Antibody Fv variants against a Bacteroidota sorting domain protein

The target is a secretion system C-terminal sorting domain-containing protein from Bacteroidota.

Target sequence: MKKNYLLIIVLLTSTLSFGQLSNSEPRNGYNQIDGFAVYPNPITNGSFRISFTQGTTKELKVYDMLGKLVLAKNVRRNVLIKVDKLNPGIYILRVEEDGKKATRKLVIE

Starting Fv, numbered sequentially along each chain: VH: EVQLVESGGGLVQPGGSLRLSCEASEIIGLLRLMNWVRQAPGKGLEWVSIIGAYGKILYADSVKGRFTISRDNSKNTMYLQMNSLRAEDTAVYYCARMPFGHYFDFWGQGTLVTVSS VL: QSVLTQPPSVSAAPGQKVTISCSGSSSNIGSNGVSWYQQLPGTAPKLLIYDNNKRPSGIPDRFSGSKSGTSATLGITGLQTGDEADYYCGTYGSSDSALVFGGGTKLTVL

Predicted structure:
């Protein structure tokens, strides 16, 4: 009897974890760009790194939560992005490469 | 094609309340920027409120403390709760979608709110 | 009083060209993209121009936009009677007021 409850609990926790991660609002954003990574996030020291698998040029844009463009840059591979002039808060990072898109929530502390 | 349909307008006395709804044909999740814009009879367009990315909210000074914007993503619907209504709130109220870049690419047909004794 | 200033009205004959101005400041038009909207009588506004000079799909190229300094201009060539409408400019307002509109310009086609 107790083993059946334990098995049910494990299965429920596993399914709940996957369900929350696959919602229409993807965890940390939408990503079609291979190897796309952003760190650290939250940003604590005024800069973050962005990396990709491919060395092709990508268009990077950062928006505030009201849709105002606050940073735009073309990048190729692993690069340090300075955001020390931006106020603390939540931002949206968007990256485009040849029709492919990636989006992340960016937290500046 | 995105379709936006407003509802909930009507005649109300000063000091009264109304709740407007805007139903969208496409998902308006946490990354869609949705707005209310109003137009008094014979007058120009006035921005009223935005619910932005991750639920960031702003109001025009003329409605702060009286109007509350919200959304229910499960119903694909945005709301405007309007309290303490005044004669100057009389207008057609539009919902409008804003992509990143601060322009309105789709507008609803509007719903009329009349505040009169 | 609108933050963005437009002439209240303009008129021209069919086939002519007309321009509609929108004057603002360095903090709005000077720093941000400008959009233009057409409102035909009894209808909702429709996007004509975004990001100063870009046309959405379905807008004919006789509609054009430009920006210089703190001013924006909508141009309409080959005027048709169906162009008779109100025209509004819009742009980013401030961190406290996400968007601002001009007062609108009534175009009459005579």
């Amino acid at each position: 009897m107790k083993k059946n409850y334990l098995l049910i609990i494990v299965l429920l926790t596993s399914t709940l974890s996957f369900g929350q991660l696959s919602n229409s609002e993807p965890r940390n954003g939408y990503n079609q760009i291979d190897g796309f990574a952003v760190y650290p996030n939250p940003i604590t020291n005024g800069s973050f790194r962005i990396s990709f698998t491919q060395g092709t040029t990508k268009e990077l844009k950062v928006y505030d939560m009201l849709g105002k463009l606050v940073l735009a840059k073309n990048v190729r591979r692993n690069v340090l992005i300075k955001v020390d002039k931006l106020n603390p808060g939540i931002y949206i990072l968007r990256v485009e490469e040849d029709g492919k898109k990636a989006t992340r929530k960016l937290v500046i502390e | 094609e995105v379709q936006l349909v407003e509802s909930g307008g009507g005649l109300v006395q000063p000091g009264g309340s109304l709740r407007l709804s805007c139903e969208a044909s496409e998902i308006i999740g946490l990354l869609r920027l949705m707005n209310w814009v109003r137009q008094a009879p014979g007058k120009g367009l006035e921005w009223v409120s935005i619910i932005g990315a991750y639920g960031k909210i702003l109001y025009a000074d003329s409605v702060k403390g009286r109007f509350t914007i919200s959304r229910d993503n499960s119903k694909n619907t945005m709301y405007l709760q309007m309290n303490s209504l005044r004669a100057e709130d009389t207008a057609v109220y539009y919902c409008a979608r804003m992509p990143f870049g601060h322009y309105f690419d789709f507008w609803g047909q509007g719903t009329l709110v009349t505040v009169s004794s | 009083q609108s933050v963005l200033t437009q002439p209240p009205s303009v008129s021209a004959a069919p086939g002519q060209k007309v321009t509609i101005s929108c004057s603002g400041s360095s903090s709005n038009i000077g720093s941000n993209g400008v959009s233009w909207y057409q409102q035909l009588p009894g209808t909702a506004p429709k996007l004509l121009i975004y990001d100063n000079n870009k046309r959405p799909s379905g807008i004919p190229d006789r509609f054009s936009g430009s920006k210089s300094g703190t001013s924006a201009t909508l141009g309409i060539t080959g005027l048709q009677t169906g162009d008779e409408a109100d025209y509004y400019c819009g742009t980013y307002g401030s961190s406290d007021s996400a968007l601002v509109f001009g007062g609108g310009t009534k175009l009459t086609v005579l």

All structures and binding changes here are computational predictions, not observations.

The first variant is VH L33W/Y54L/K56Y. In the starting design, the initial parent, VH Leu33 rests on target Leu66, VH Tyr54 on target Ile90, Ile92 and Lys105, and VH Lys56 on target Met65 and Leu66. Were the binder to take on these mutations, the predicted result would be a large loss of binding. No reliable pose emerges. Two bulky rings may crowd target Leu66, but the combination hides each mutation's share.

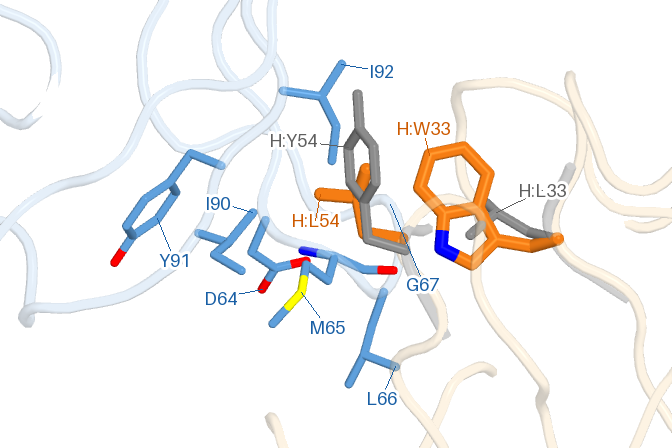
VH Y54L and L33W on the parent's pose near target Met65, Leu66, Ile90 and Ile92, with old side chains gray, new ones orange and target residues blue. Only one of the repeated predictions is pictured each time, with dashes for its possible hydrogen bonds; the text counts only contacts that most of the models share.

Next comes VH G52R/K56L with VL Y92K. VH Gly52 grazes target Met65, VH Lys56 lies against target Met65 and Leu66, and VL Tyr92 against target Lys68. In the model, this set sharply lowers affinity. The complex has no dependable pose. Arginine may not fit where glycine sat, and the new lysine could repel target Lys68.

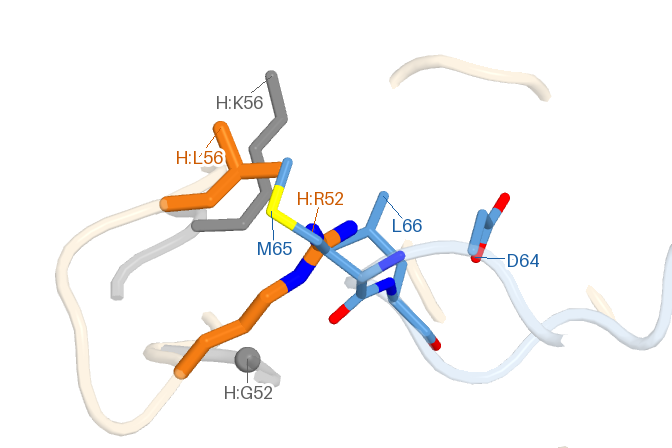
VH G52R and K56L on the parent's pose near target Asp64, Met65 and Leu66.

VH L58E replaces a leucine that touches target Leu66. Think of it as a neutral mutation for predicted binding. Glu58 still reaches that leucine, perhaps through its nonpolar stem, while the pose shifts and VL Asn32 loses its hydrogen bond to target Lys68. The parent stays.

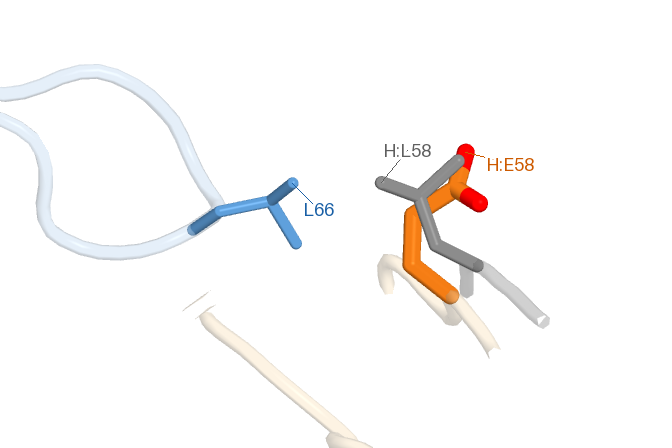
VH L58E beside target Leu66.

VH L33W alone enlarges another neighbor of target Leu66. In silico, this variant's affinity falls far below the parent's. With no credible pose, the likely explanation is that the indole needs more room than the site offers. This mutation could by itself account for the first variant's result.

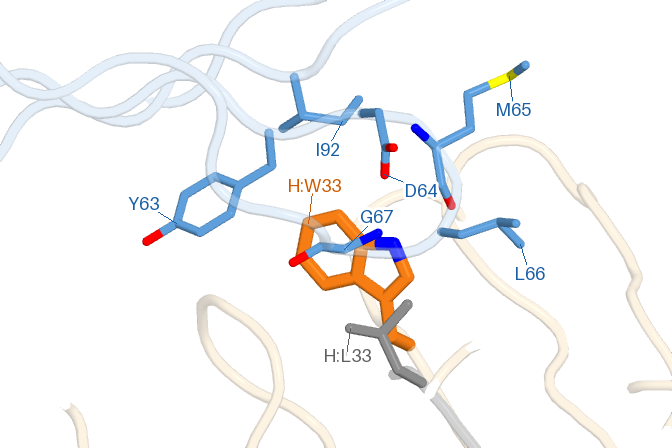
VH L33W near target Met65, Leu66 and Gly67.

VH H102N changes a CDR-H3 histidine that hydrogen-bonds to the backbone of target Leu66 and Lys68 and leans on target Gly67 and Lys68. Predicted affinity, with the parent as reference, is about maintained. In a shifted pose, asparagine keeps the hydrogen bonds but gives up the packing, so its amide seems an adequate substitute for the ring. The mutation is not kept.

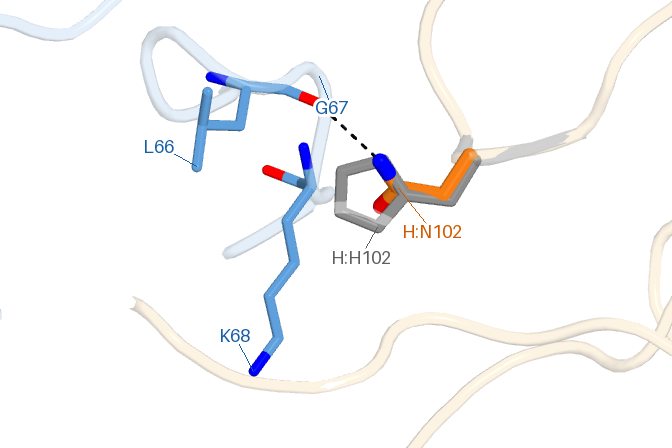
VH H102N by target Leu66, Gly67 and Lys68, with the parent laid onto the new pose.

VH K56Y alone puts a ring in place of the lysine lying along target Met65 and Leu66. Were the binder to take it on, a large loss of binding would be expected. The model finds no convincing pose. A slender, flexible chain probably follows this hydrophobic surface better than a rigid ring does.

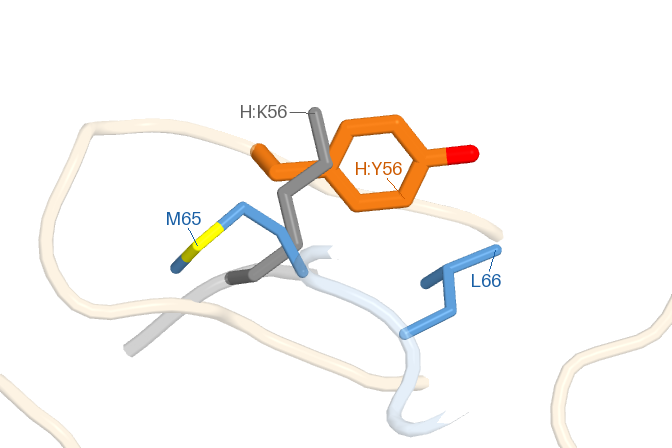
VH K56Y beside target Met65 and Leu66.

VH G29T/K56W/G101P alters the same lysine and two glycines. Gly29 brushes target Glu25, and Gly101 makes a backbone-to-backbone hydrogen bond with target Gly67. Here is what the set does in the model: it greatly lowers affinity. No pose can be trusted. Tryptophan may share tyrosine's difficulty at VH 56, and proline has no backbone NH to donate, though neither effect is isolated.

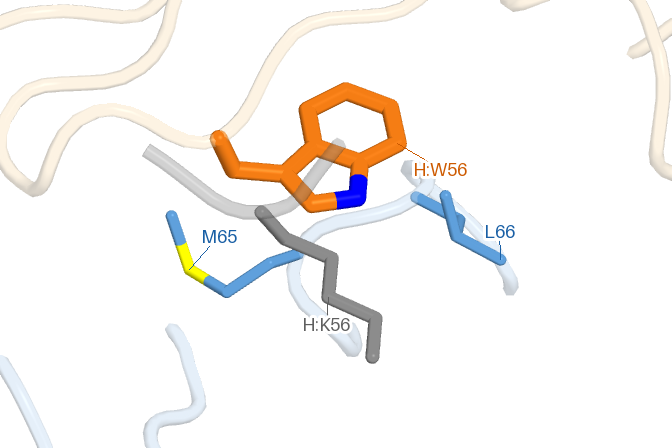
VH K56W beside target Met65 and Leu66.

VH G55D changes a CDR-H2 glycine with no stable target contact. Think of it as a predicted upgrade to binding. Asp55 makes no stable contact either, and as the pose shifts VH Tyr54 loses touch with target Ile92. The contacts do not explain the gain, which might come from loop shape or charge. This variant becomes the parent.

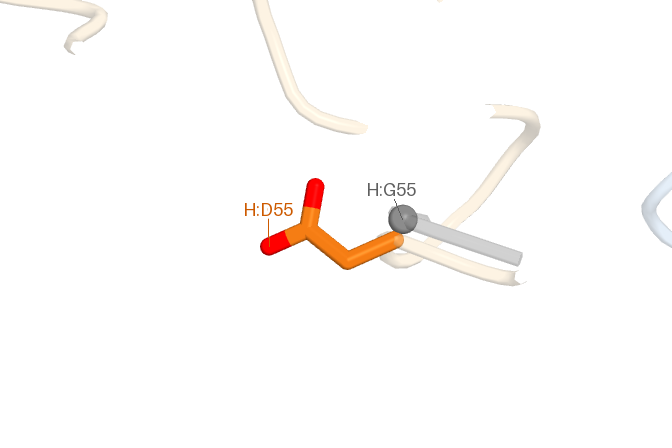
VH G55D, with no target residue close enough to be drawn.

The next variant joins VH L31I/K56G with VL Y92W. VH Leu31 skims target Arg27, Ile92 and Thr103, VH Lys56 covers target Met65 and Leu66, and VL Tyr92 meets target Lys68. In silico, affinity declines relative to the parent. In the shifted pose, VH Ile31 meets target Glu25, VL Trp92 spans target Leu66 and Lys68, and VH Tyr54 regains target Ile92. However, VH Gly56 hardly reaches the lysine's former partners, and VH Gly101 loses its bond to target Gly67. These losses plausibly outweigh the added contacts.

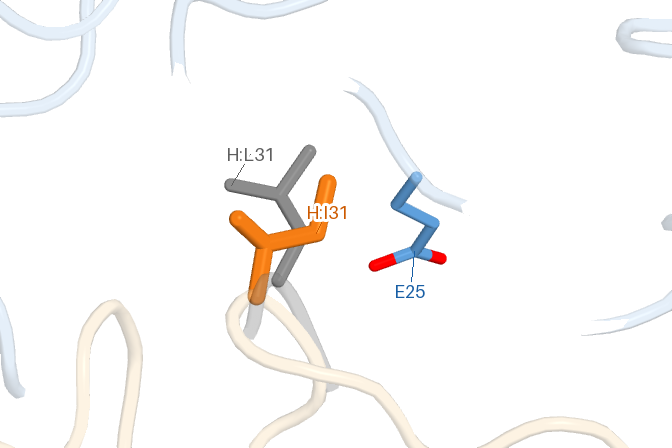
VH L31I by target Glu25, with the parent laid onto the new pose.

VH L33R swaps the leucine that met target Leu66 in the starting design for a long, charged residue. Computed affinity, with the parent as reference, decreases steeply. No reliable pose remains. Taken with tryptophan, this suggests a tight site that needs a modest nonpolar side chain.

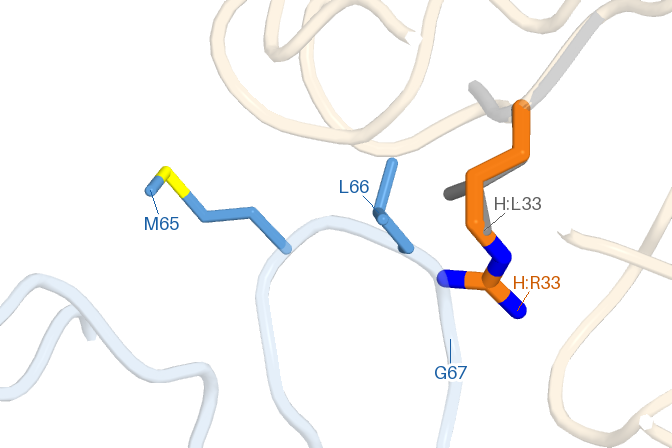
VH L33R on the parent's pose near target Met65, Leu66 and Gly67.

In VH L31I/G52R/Y54I, the old Leu31 lightly contacts target Arg27, Ile92 and Thr103, Gly52 grazes target Met65, and Tyr54 lies on target Ile90 and Lys105. Were the binder to take on all three, the modelled result would be a large loss of binding. The pose is undetermined. Arginine at VH 52 and an aliphatic residue at VH 54 have each appeared in an earlier large loss, so both are suspects, but neither is tested alone.

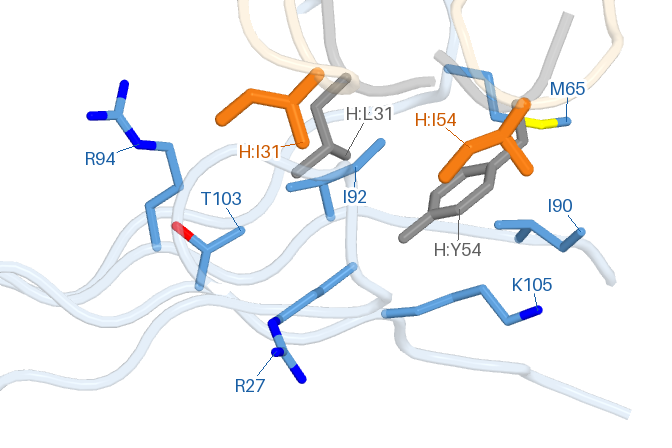
VH Y54I and L31I on the parent's pose near target Arg27, Ile90, Ile92 and Lys105.

VH H102N returns, now on the parent carrying G55D, where His102 only rests against target Lys68. Here it raises predicted affinity. The pose shifts, Asn102 hydrogen-bonds to the backbone of target Leu66 and Lys68, and VH Tyr54 recovers target Ile92. Earlier, asparagine merely preserved these bonds, whereas now it restores them, which probably explains the difference. This variant is the new parent.

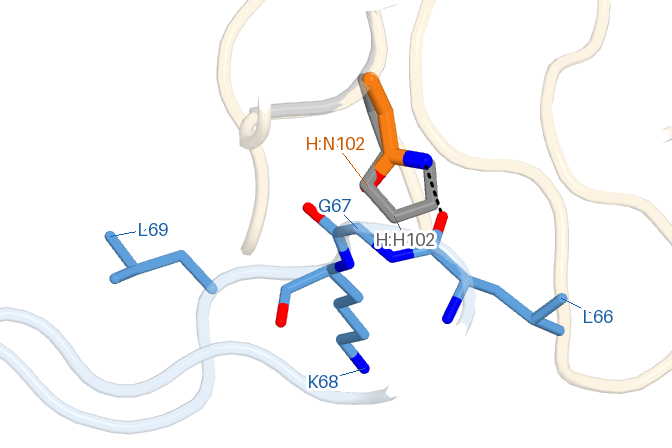
VH H102N by target Leu66, Gly67 and Lys68, with the parent laid onto the new pose.

VH I50G/F106W is tried with VL S57P. VH Ile50 presses on target Leu66, while VH Phe106 and VL Ser57 have no lasting target contact. Think of this set as a major downgrade to predicted binding. No dependable pose is found. Removing the isoleucine side chain may open a cavity beside target Leu66, although the other mutations could disturb the Fv itself.

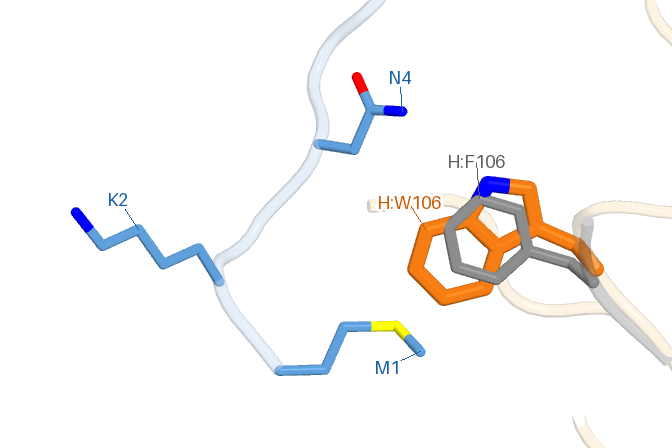
VH F106W on the parent's pose near target Met1, Lys2 and Asn4.

In VH L30D/Y54F/P99A, the old Tyr54 contacts target Ile90, Ile92 and Lys105, while Leu30 and Pro99 have no stable partner in this parent. In silico, affinity improves over the parent. Phe54 keeps the same contacts, so the hydroxyl appears dispensable, and Asp30 and Ala99 form no lasting ones. The pose shifts and VL Asn32 gains a hydrogen bond to target Lys68, while VH Leu31 leaves target Ile92 and VH Leu33 leaves target Leu66. No single mutation can be credited, and all three are carried forward.

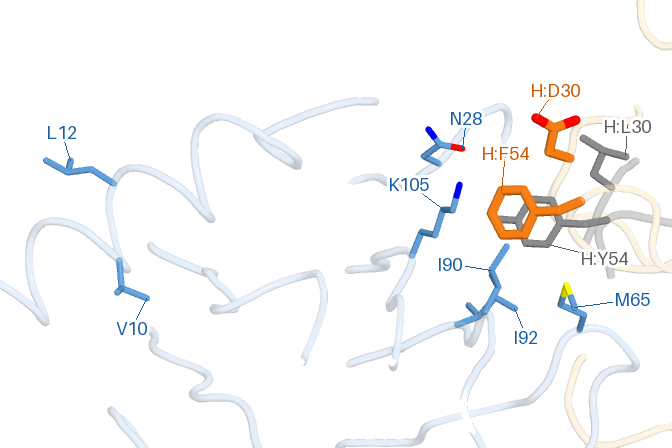
VH Y54F and L30D with target Asn28, Met65, Ile90, Ile92 and Lys105.

VH F100W enlarges a ring set among target Tyr63, Gly67, Ile92 and Arg94. Predicted affinity, with the parent as reference, is roughly maintained. Tryptophan touches the same residues, so the site seems to accept a larger aromatic without rewarding it. Phe100 stays.

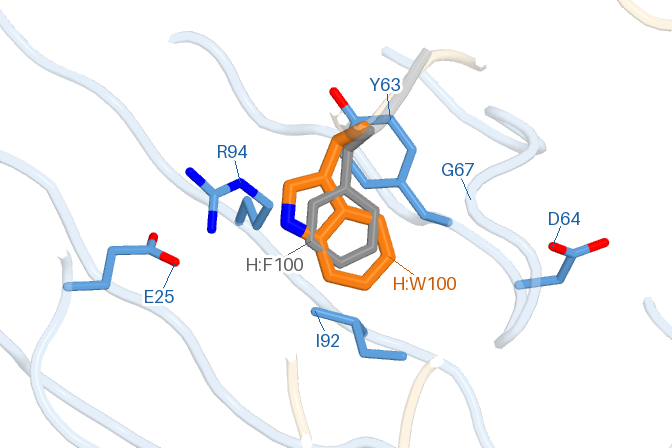
VH F100W among target Tyr63, Gly67, Ile92 and Arg94, with the parent laid onto the new pose.

The best design carries VH L30D/Y54F/G55D/P99A/H102N and an unchanged VL. It has a confidently modelled interface and is predicted to bind far better than the start.

Final Fv: VH: EVQLVESGGGLVQPGGSLRLSCEASEIIGDLRLMNWVRQAPGKGLEWVSIIGAFDKILYADSVKGRFTISRDNSKNTMYLQMNSLRAEDTAVYYCARMAFGNYFDFWGQGTLVTVSS VL: QSVLTQPPSVSAAPGQKVTISCSGSSSNIGSNGVSWYQQLPGTAPKLLIYDNNKRPSGIPDRFSGSKSGTSATLGITGLQTGDEADYYCGTYGSSDSALVFGGGTKLTVL

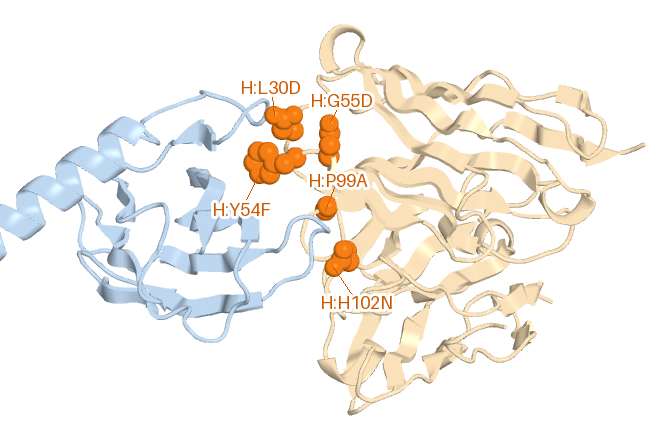
The final complex, with the target pale blue, the binder pale orange and side chains that differ from the start as orange spheres.

The predictions favor a close nonpolar fit around target Met65 and Leu66, supplied by VH Ile50, Ala53, Leu58 and the slender chain of Lys56, with glutamate tolerated at VH 58. They also favor aromatic rings at VH 54, over target Ile90, Ile92 and Lys105, and at VH 100, between target Tyr63 and Arg94.

The preferred polar contacts run largely to the target's backbone, from VH Ala53 to Met65, VH Gly101 to Gly67, and a small amide at VH 102 to Leu66 and Lys68. At the edges, VL Asn32 and Tyr92 hold target Lys68, VH Leu31 meets target Arg27, and VH Arg32 forms a salt bridge with target Glu25. Aspartate at VH 55 is favored despite making no stable contact.

The clearest things to avoid, by these predictions, are tryptophan or arginine at VH 33 and tyrosine at VH 56. Other replacements at VH 56, glycine at VH 50, arginine at VH 52, aliphatic residues at VH 54 and proline at VH 101 also look risky, though they appear only in combinations.